Scientist: The target is a DUF3343 domain-containing protein from Veillonella, possibly one domain of it. Its sequence is: YYKSVRYYGFYCRRKFSEIIMDIVILFTSYYFADKTDKILTKEGLDFKLIPVPTEISDACGLAIRIKPELLTSVQQIMEENRISSSHIYYYEKGKKPILYK
The binder is a nanobody, and the parent sequence to begin with is: EVQLQASGGGFVQPGGSLRLSCAASGYTFSDYNMGWFRQAPGKEREFVSAIYRGKYGFTYYADSVKGRFTISRDNSKNTVYLQMNSLRAEDTATYYCAPFIWGIDSDYAYGYDYWGQGTQVTVSS

Modelled complex:
């Protein structure tokens, strides 16, 4: 959660999607997770670099969490930059994850 | 000081087209995602379209305008555009542009508290 003087003063609910579960993308290596983090940050996409949620796996690793409407854009970036992912899940904290692929 | 001047609105018949422009100043325009929002009388301001910064320039649209509206930007002119085709009565509203950031953990966008006066679009037969 981030609070900043730069983020004052308006609220606009995101209404372009009814999907409420997030997407979590797992990577085959920390290198690919780091590379994805840098590209998505540069492109201004909304995401979080997170530890792999325990609901998905107890193994150590990094993942990217995004809103579902961004999945196609993120997959395009990954393909163009030859970034390998292992699995993609629909995710909600405290619930059983659902494999997307 | 941030200034956002939306223009290009007007009165149009259903099925018609309008092109909105938004000139921005007072900040580094190319560093921000830009969005179009609208507000009809008695309704909350709602998201219309967004165009992201960076070389991919991804665009997003509310379901109600998808396929009819096209957002674009010109960083050399500090300007964002909204091409509105196949206009309907329900598109009648004041349209606003703003820089924004979507919060990943929330249903809302963060940005500057500058909406400007907007531009009126009225679609009526």
């Amino acid at each position: 959660y981030y609070k900043s003087v730069r983020y004052y003063g308006f609220y606009c609910r995101r209404k372009f999607s009814e999907i409420i579960m997030d997407i979590v993308i797992l990577f085959t290596s920390y290198y690919f997770a780091d590379k994805t983090d840098k590209i998505l940050t540069k492109e201004g996409l909304d995401f979080k670099l997170i530890p792999v949620p325990t609901e998905i796996s107890d193994a150590c690793g990094l993942a990217i969490r995004i809103k579902p409407e961004l999945l196609t854009s993120v997959q395009q970036i990954m393909e163009e930059n030859r970034i390998s992912s292992s699995h993609i899940y629909y995710y909600e904290k405290g619930k059983k994850p659902i494999l997307y692929k | 000081e941030v200034q956002l001047q939306a223009s290009g609105g007007g009165f149009v018949q259903p099925g018609g087209s309008l092109r909105l422009s938004c000139a921005a100043s007072g900040y580094t325009f190319s560093d921000y995602n830009m969005g179009w929002f609208r507000q009809a009388p008695g309704k909350e301001r709602e998201f219309v379209s967004a165009i992201y910064r960076g070389k991919y320039g991804f665009t997003y649209y509310a379901d109600s305008v998808k396929g009819r509206f096209t957002i674009s930007r010109d960083n050399s002119k500090n300007t964002v555009y909204l091409q509105m085709n196949s206009l309907r009565a329900e598109d009648t509203a004041t349209y606003y542009c703003a820089p924004f950031i979507w919060g990943i953990d929330s249903d809302y966008a963060y940005g500057y508290d500058y909406w400007g006066q907007g531009t009126q679009v009225t679609v009526s037969s």
What does the site look like?

Colleague: Numbers run sequentially along each chain as shown, not by an antibody scheme. The target's loop from Y2 to G10 leads into a strand at Y11, C12 and R13, rich in aromatic rings. Basic residues R13, R14, K48 and R65 lie on one side. On the other, T41 to D46 and a helix from E69 to N81 mix acidic groups with greasy L45, L70 and I77. The binder's CDR2 faces that second region, while its CDR3 crosses the strands. All structures here are computer predictions, and each effect is judged from the modelled interface, not from an experiment.

Scientist: The first variant has four replacements: Y52L and R53N in CDR2, D107E and Y108R in CDR3. What happens?

Colleague: Predicted affinity decreases sharply, so the parent sequence stays. In the parent, Y52 packs against target G44 and L45, R53's side chain bonds to the backbone of T41, D107 pairs backbone to backbone with R14, and Y108 covers Y11 and C12. The variant has no reliable placement, so its new contacts can't be read. Y108R puts positive charge near R13 and R14, a plausible cost, but nothing separates the four.

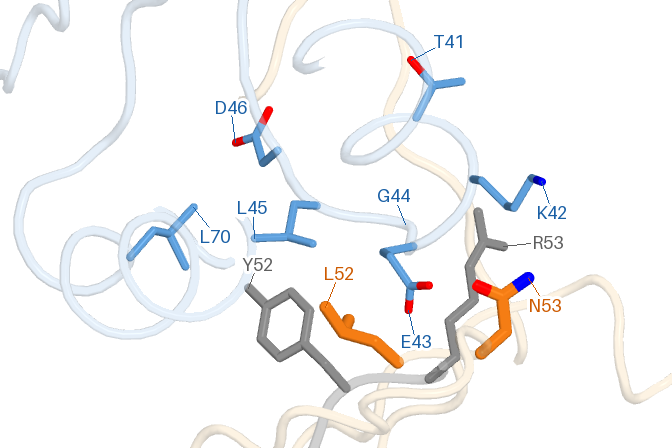
Y52L and R53N, with the old side chains in gray, the new ones in orange and target residues including T41, E43, G44 and L45 in blue. Here and below, any dashes link polar atoms that lie close in one sampled model; a bond that most other predictions lack is treated as absent in the text.

Scientist: Next, four in CDR3: I101H, Y108E, A109I and Y112L.

Colleague: Predicted affinity increases, and this variant becomes the parent sequence. E108 gives up Y108's packing on Y11 and C12 but forms a salt bridge with target R13 and rests on F10. I109 keeps the backbone pairing with C12, adds Y11, and packs on both. L112 trades Y112's contacts with R6 for a backbone bond to Y11, while H101, like I101, only grazes D46. Opposite charge at R13 and more greasy surface at 109 probably help, though the four arrive together.

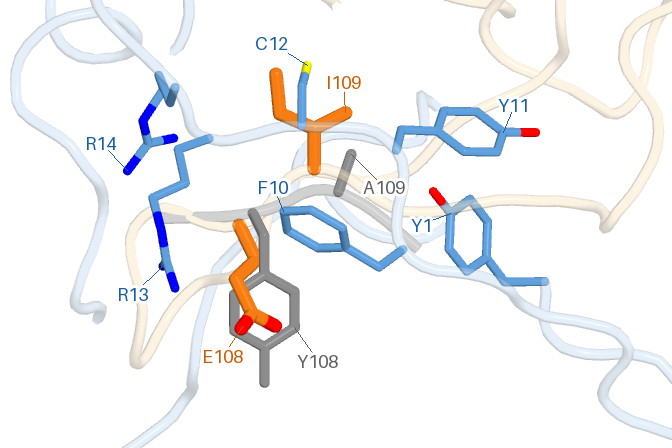
Y108E and A109I beside target residues F10, Y11, C12 and R13.

Scientist: Then Y32L in CDR1, G54S and Y56R in CDR2, and D105S in CDR3?

Colleague: Predicted affinity falls steeply; the parent sequence is kept. Y56 is well anchored there: its backbone bonds to E43, and its side chain packs on I77 and hydrogen-bonds to E80 and N81. D105 makes salt bridges with K48 and R65. Y32 and G54 touch little. No trustworthy pose emerges for the variant. Serine can't carry D105's charge, which may contribute, but the blame can't be divided.

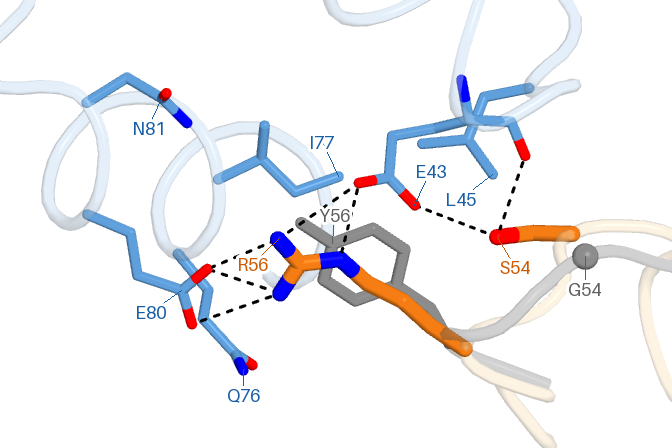
G54S and Y56R near target residues E43, I77, E80 and N81.

Scientist: And Y52P and Y56I in CDR2 with G111I and D113E in CDR3?

Colleague: A large decrease in predicted affinity, and no change of parent. Y52 and Y56 hold the G44–L45 and E43–I77–E80 patches, while G111 and D113 pair through their backbones with G9 and Y7. The model gives no dependable arrangement for the replacements. Isoleucine lacks the hydroxyl with which Y56 can bond to E80 and N81, one likely loss among four changes.

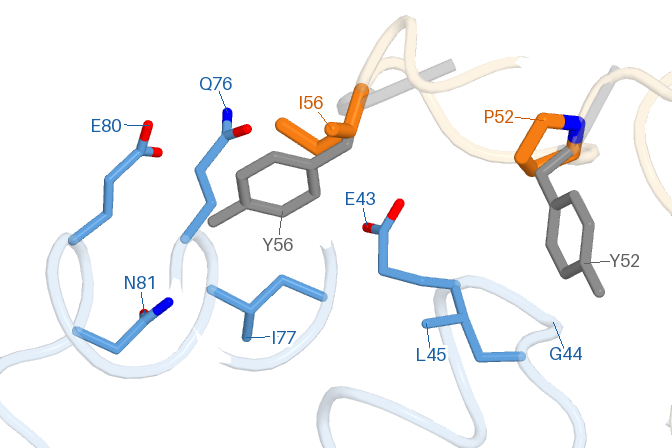
Y52P and Y56I, the variant laid onto the earlier design's pose, with target residues E43, L45, I77 and E80.

Scientist: What about just Y52M and D105Q?

Colleague: Predicted affinity is essentially unchanged, so the parent sequence stays. M52 still packs on L45 but leaves G44, and Q105 loses the salt bridges to K48 and R65. Backbone bonds from P99 to Y11 and from W102 to D46 also disappear. Methionine's greasy side chain presumably suits L45, but the contacts don't explain why so many losses cost so little.

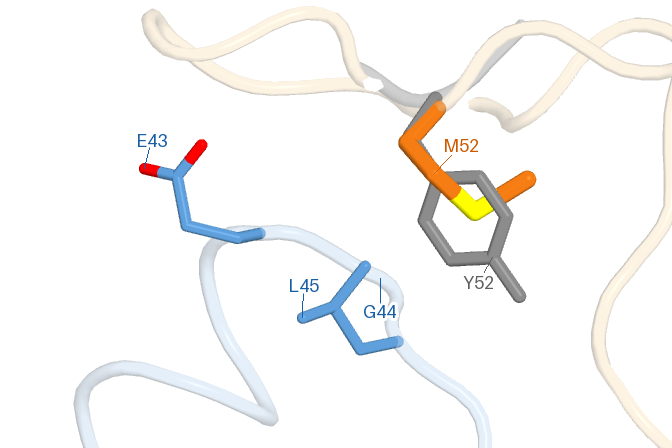
Y52M, the old binder laid onto the new pose, with target residues E43, G44 and L45.

Scientist: Y52E on its own?

Colleague: Predicted affinity drops drastically, and the parent sequence is retained. Y52's ring lies on G44 and L45; with glutamate, the binder can't be placed with confidence. Since this is a single replacement, the effect belongs to position 52. A likely reason is that a negative charge is a poor partner for L45, with acidic E43 and D46 close by.

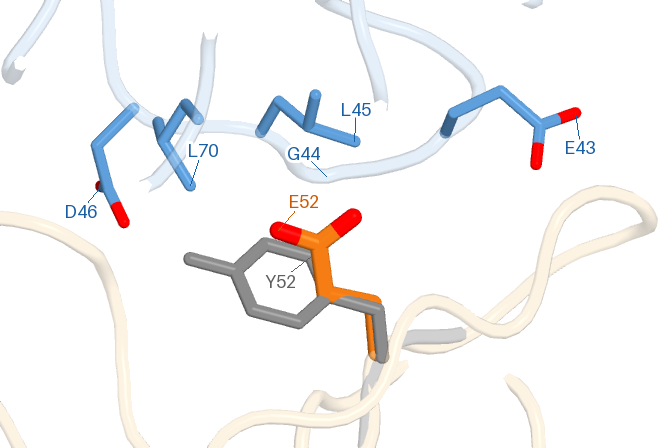
Y52E, the variant laid onto the earlier design's pose, with target residues E43, G44, L45 and D46.

Scientist: Now F58W in CDR2 with D107E, Y110R and Y114R in CDR3.

Colleague: Much lower predicted affinity; the parent sequence stands. F58 packs on L45, S73, Q76 and I77, D107 pairs with R14 through the backbone, and Y110 packs on Y8. Y114 has no steady contact. The variant's pose is too uncertain to interpret. Two added arginines near a region that already holds R13 and R14 may hurt, but the bulkier tryptophan can't be judged separately.

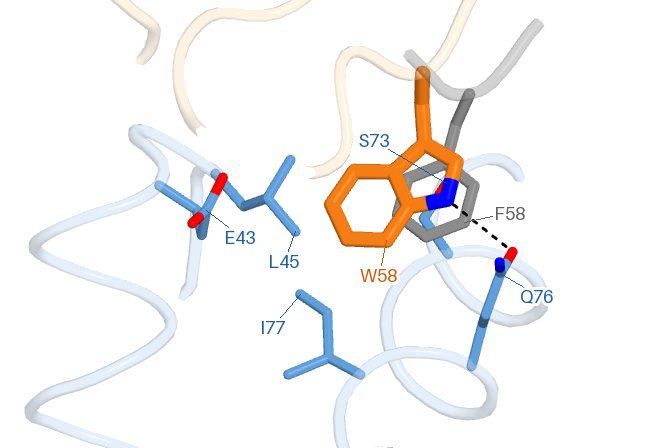
F58W near target residues L45, S73, Q76 and I77.

Scientist: Y52H, again alone?

Colleague: Another severe decrease in predicted affinity, so the parent sequence doesn't change. Histidine is also aromatic, yet the model finds no convincing pose to replace Y52's packing on G44 and L45. Its ring is smaller and more polar, which probably makes it a weaker cover for L45.

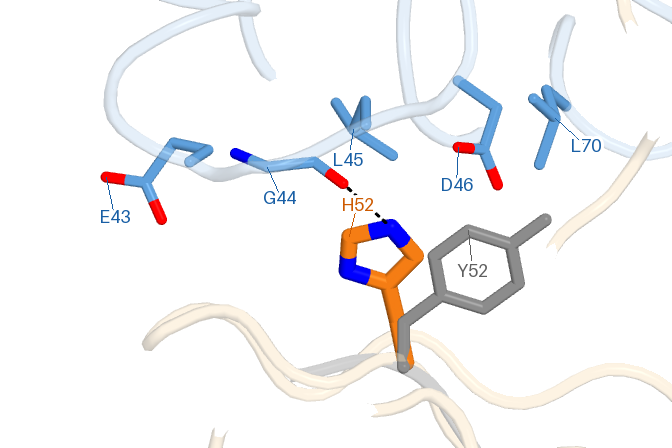
Y52H near target residues E43, G44, L45 and L70.

Scientist: D113A in CDR3?

Colleague: Predicted affinity holds about level, and the parent sequence is kept. D113 pairs backbone to backbone with Y7; A113 merely brushes Y7 and G9. The aspartate's side chain makes no listed contact of its own here, which may be why removing it matters little.

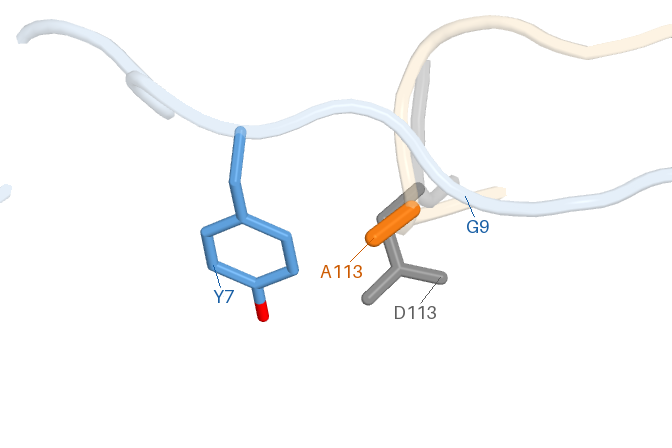
D113A near target residues Y7 and G9.

Scientist: R53D in CDR2?

Colleague: Predicted affinity decreases greatly; the parent sequence remains. R53's side chain bonds to the backbones of T41 and K42 and packs on E43 and G44. With aspartate, no pose can be relied on. Swapping positive for negative beside E43 likely turns attraction into repulsion, and here the replacement stands alone.

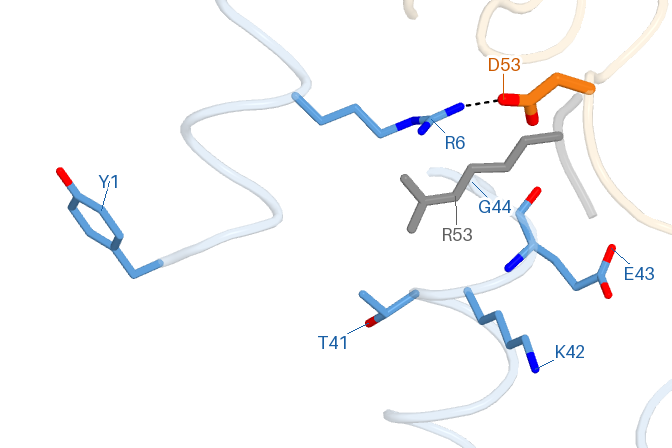
R53D near target residues T41, K42, E43 and G44.

Scientist: R53F, then, with D105M, I109L and Y110H in CDR3?

Colleague: The decrease in predicted affinity is again large, and the parent sequence stays. Those residues supply the T41–K42 bonds, the salt bridges to K48 and R65, the cover over Y11 and C12, and the packing on Y8. The prediction offers no firm replacement contacts. Phenylalanine and methionine both discard a useful charge, a probable part of the cost, though the four can't be untangled.

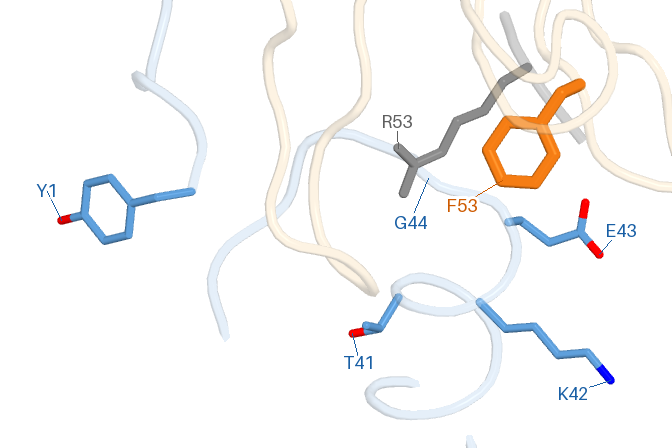
R53F near target residues T41, K42, E43 and G44.

Scientist: N33E in CDR1 with Y110T in CDR3?

Colleague: Predicted affinity plunges, leaving the parent sequence in place. N33's side chain bonds to the backbone of G44, and Y110 packs on Y8. The variant's position is unresolved. Glutamate brings negative charge near E43 and D46, and threonine has no ring for Y8; either could be responsible.

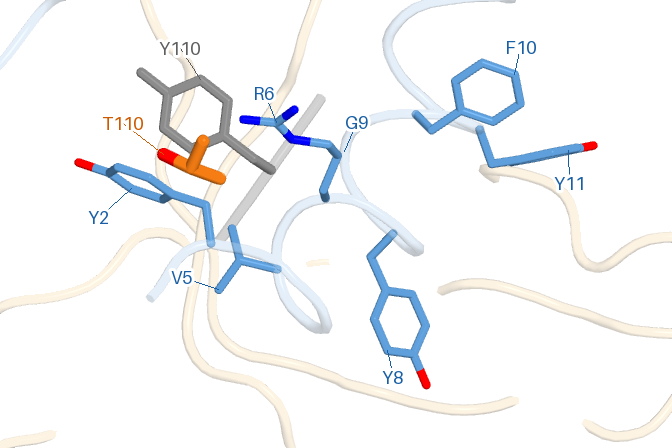
Y110T near target residues Y8, G9, F10 and Y11.

Scientist: D105Q without the change at 52?

Colleague: Predicted affinity decreases, plainly though not drastically, and the parent sequence is kept. Q105 loses the salt bridges to K48 and R65, the pose shifts, and A98, P99 and F100 let go of Y11. Glutamine is similar in polarity but uncharged, the likely weakness. Why the same replacement costs almost nothing beside Y52M isn't clear from the contacts.

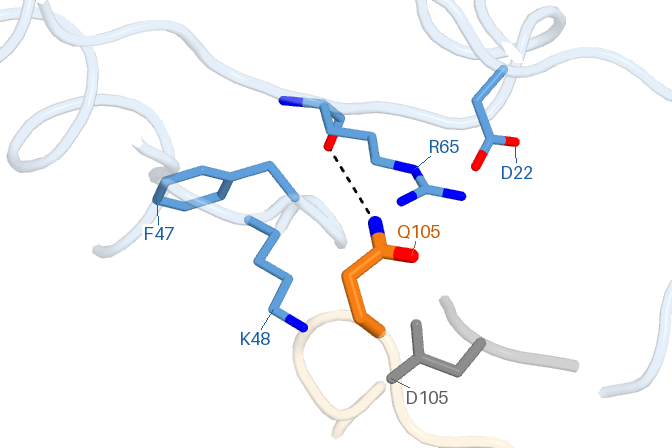
D105Q near target residues D22, F47, K48 and R65.

Scientist: G57H and F58A, both in CDR2?

Colleague: Predicted affinity increases, and this pair joins the parent sequence. A58 keeps L45 but gives up S73, Q76 and I77; H57 only skims E43. Around them, Y52 gains L70, G54 pairs with E43 through the backbone, and Y60 reaches E69, while Y56 loses its bond to E80 and Y60 its bond to S73. Perhaps the smaller alanine relieves crowding, but the two replacements aren't separated.

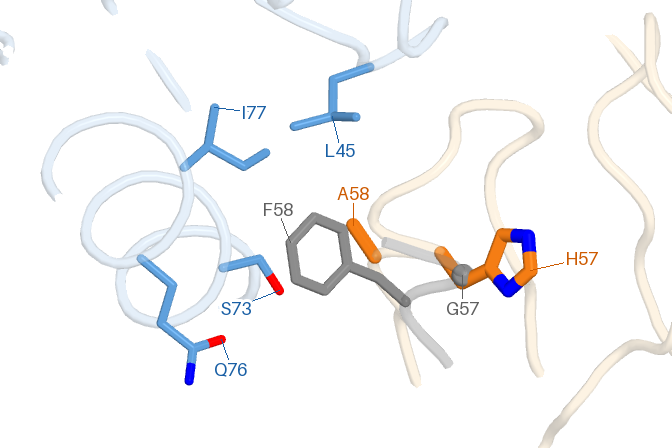
G57H and F58A near target residues L45, S73, Q76 and I77.

Scientist: Y110K with D113K in CDR3?

Colleague: Predicted affinity decreases heavily, so the parent sequence stays. In this parent Y110 packs on F10 and D113 on Y8; neither lysine holds a steady contact. The pose moves, and CDR1 residues Y27 and Y32 lose V5. Lysine has no aromatic ring to offer F10, a likely factor, but the pair can't be split.

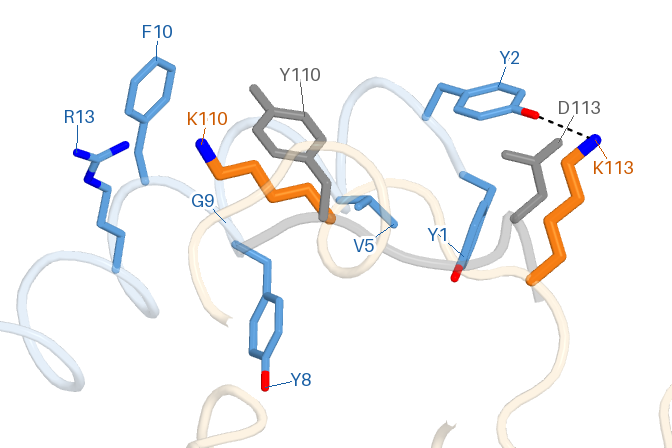
Y110K and D113K near target residues V5, Y8, G9 and F10.

Scientist: Y32I in CDR1, Y52S in CDR2, and S106A and Y114F in CDR3?

Colleague: A very large loss of predicted affinity; the parent sequence holds. Y32 packs on V5 and Y7 and bonds to V5's backbone, and Y52 packs on G44, L45 and L70 and bonds to D46. S106 and Y114 make only light contact. No believable pose replaces these. Serine is probably too small to cover L45 and L70, though three other changes accompany it.

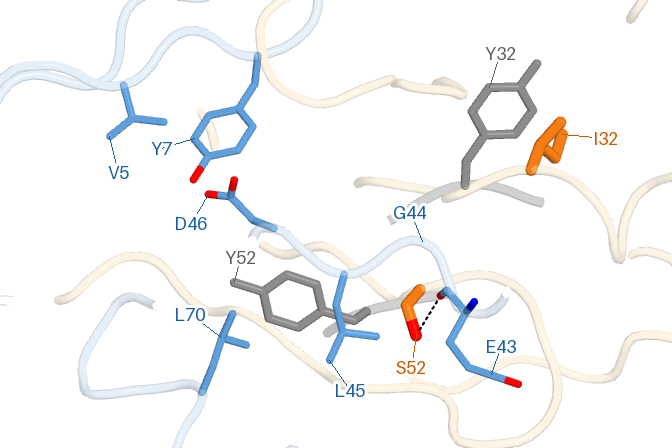
Y32I and Y52S near target residues V5, Y7, L45 and D46.

Scientist: G103S in CDR3?

Colleague: Predicted affinity increases, and S103 enters the parent sequence. The backbone bond from position 103 to R14 is present before and after, and A58 even loses its packing on L45. The contacts don't account for the gain, although the credit does belong to this single replacement.

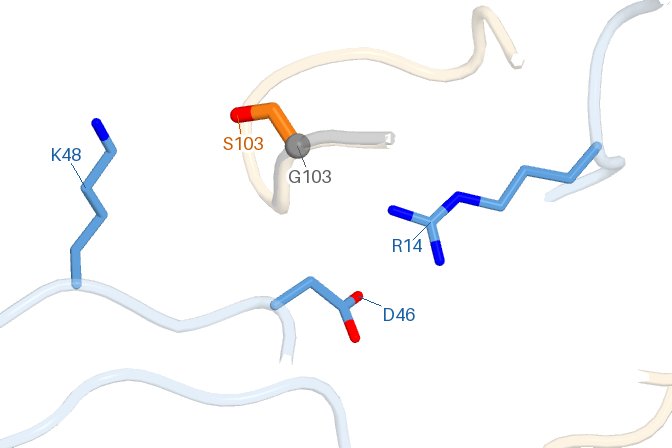
G103S near target residues R14, D46 and K48.

Scientist: And Y32L with S103D, Y110F and D113T?

Colleague: Predicted affinity decreases clearly, and the parent sequence is unchanged. L32 loses V5 and Y7, D103 loses R14, F110 moves from F10 to Y11, and T113 only brushes Y8 and F10. The pose shifts; Y60 gains R14 but leaves L70. Leucine can't make Y32's hydrogen bond to V5, one probable cost among four replacements.

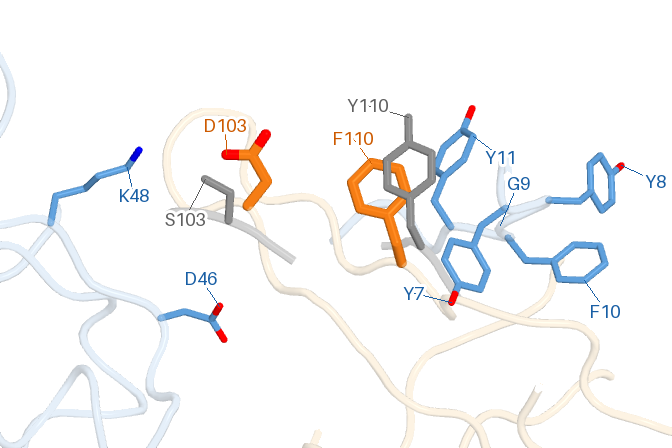
S103D and Y110F near target residues F10, Y11, D46 and K48.

Scientist: Which sequence is best overall, then?

Colleague: The parent sequence carrying I101H, Y108E, A109I, Y112L, G57H, F58A and G103S. Its predicted affinity is far higher than that of the starting sequence, though real binding remains unknown. The full sequence is: EVQLQASGGGFVQPGGSLRLSCAASGYTFSDYNMGWFRQAPGKEREFVSAIYRGKYHATYYADSVKGRFTISRDNSKNTVYLQMNSLRAEDTATYYCAPFHWSIDSDEIYGLDYWGQGTQVTVSS

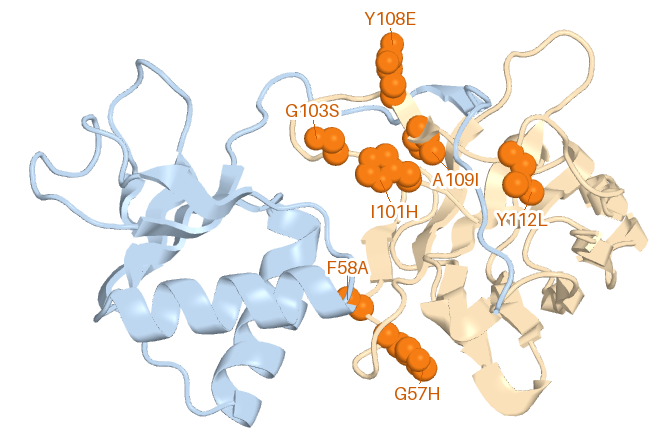
The whole final complex, with the target in pale blue, the binder in pale orange and the side chains that differ from the start as orange spheres.

Scientist: So what does this target want from a binder?

Colleague: The predictions favor a broad aromatic at 52 over G44, L45 and L70. Glutamate and histidine each fail there alone; methionine is tolerated beside D105Q. At 53 they favor arginine, near E43 and the T41–K42 backbone, and warn against acid. An acid at 105 suits K48 and R65, since glutamine alone is worse, though not beside Y52M.

E108 opposite R13 and greasy I109 over Y11 and C12 look favorable, but they arrive together. Small alanine at 58 is acceptable alongside H57, and serine at 103 helps for reasons the contacts don't show. Keeping N33, Y32, Y56 and Y110 seems prudent: every variant that changes them loses predicted affinity, but always in company. Position 113 tolerates alanine. Above all, avoid negative charge beside E43 and D46, and be wary of extra positive charge near R13 and R14, where the evidence comes only from combined changes.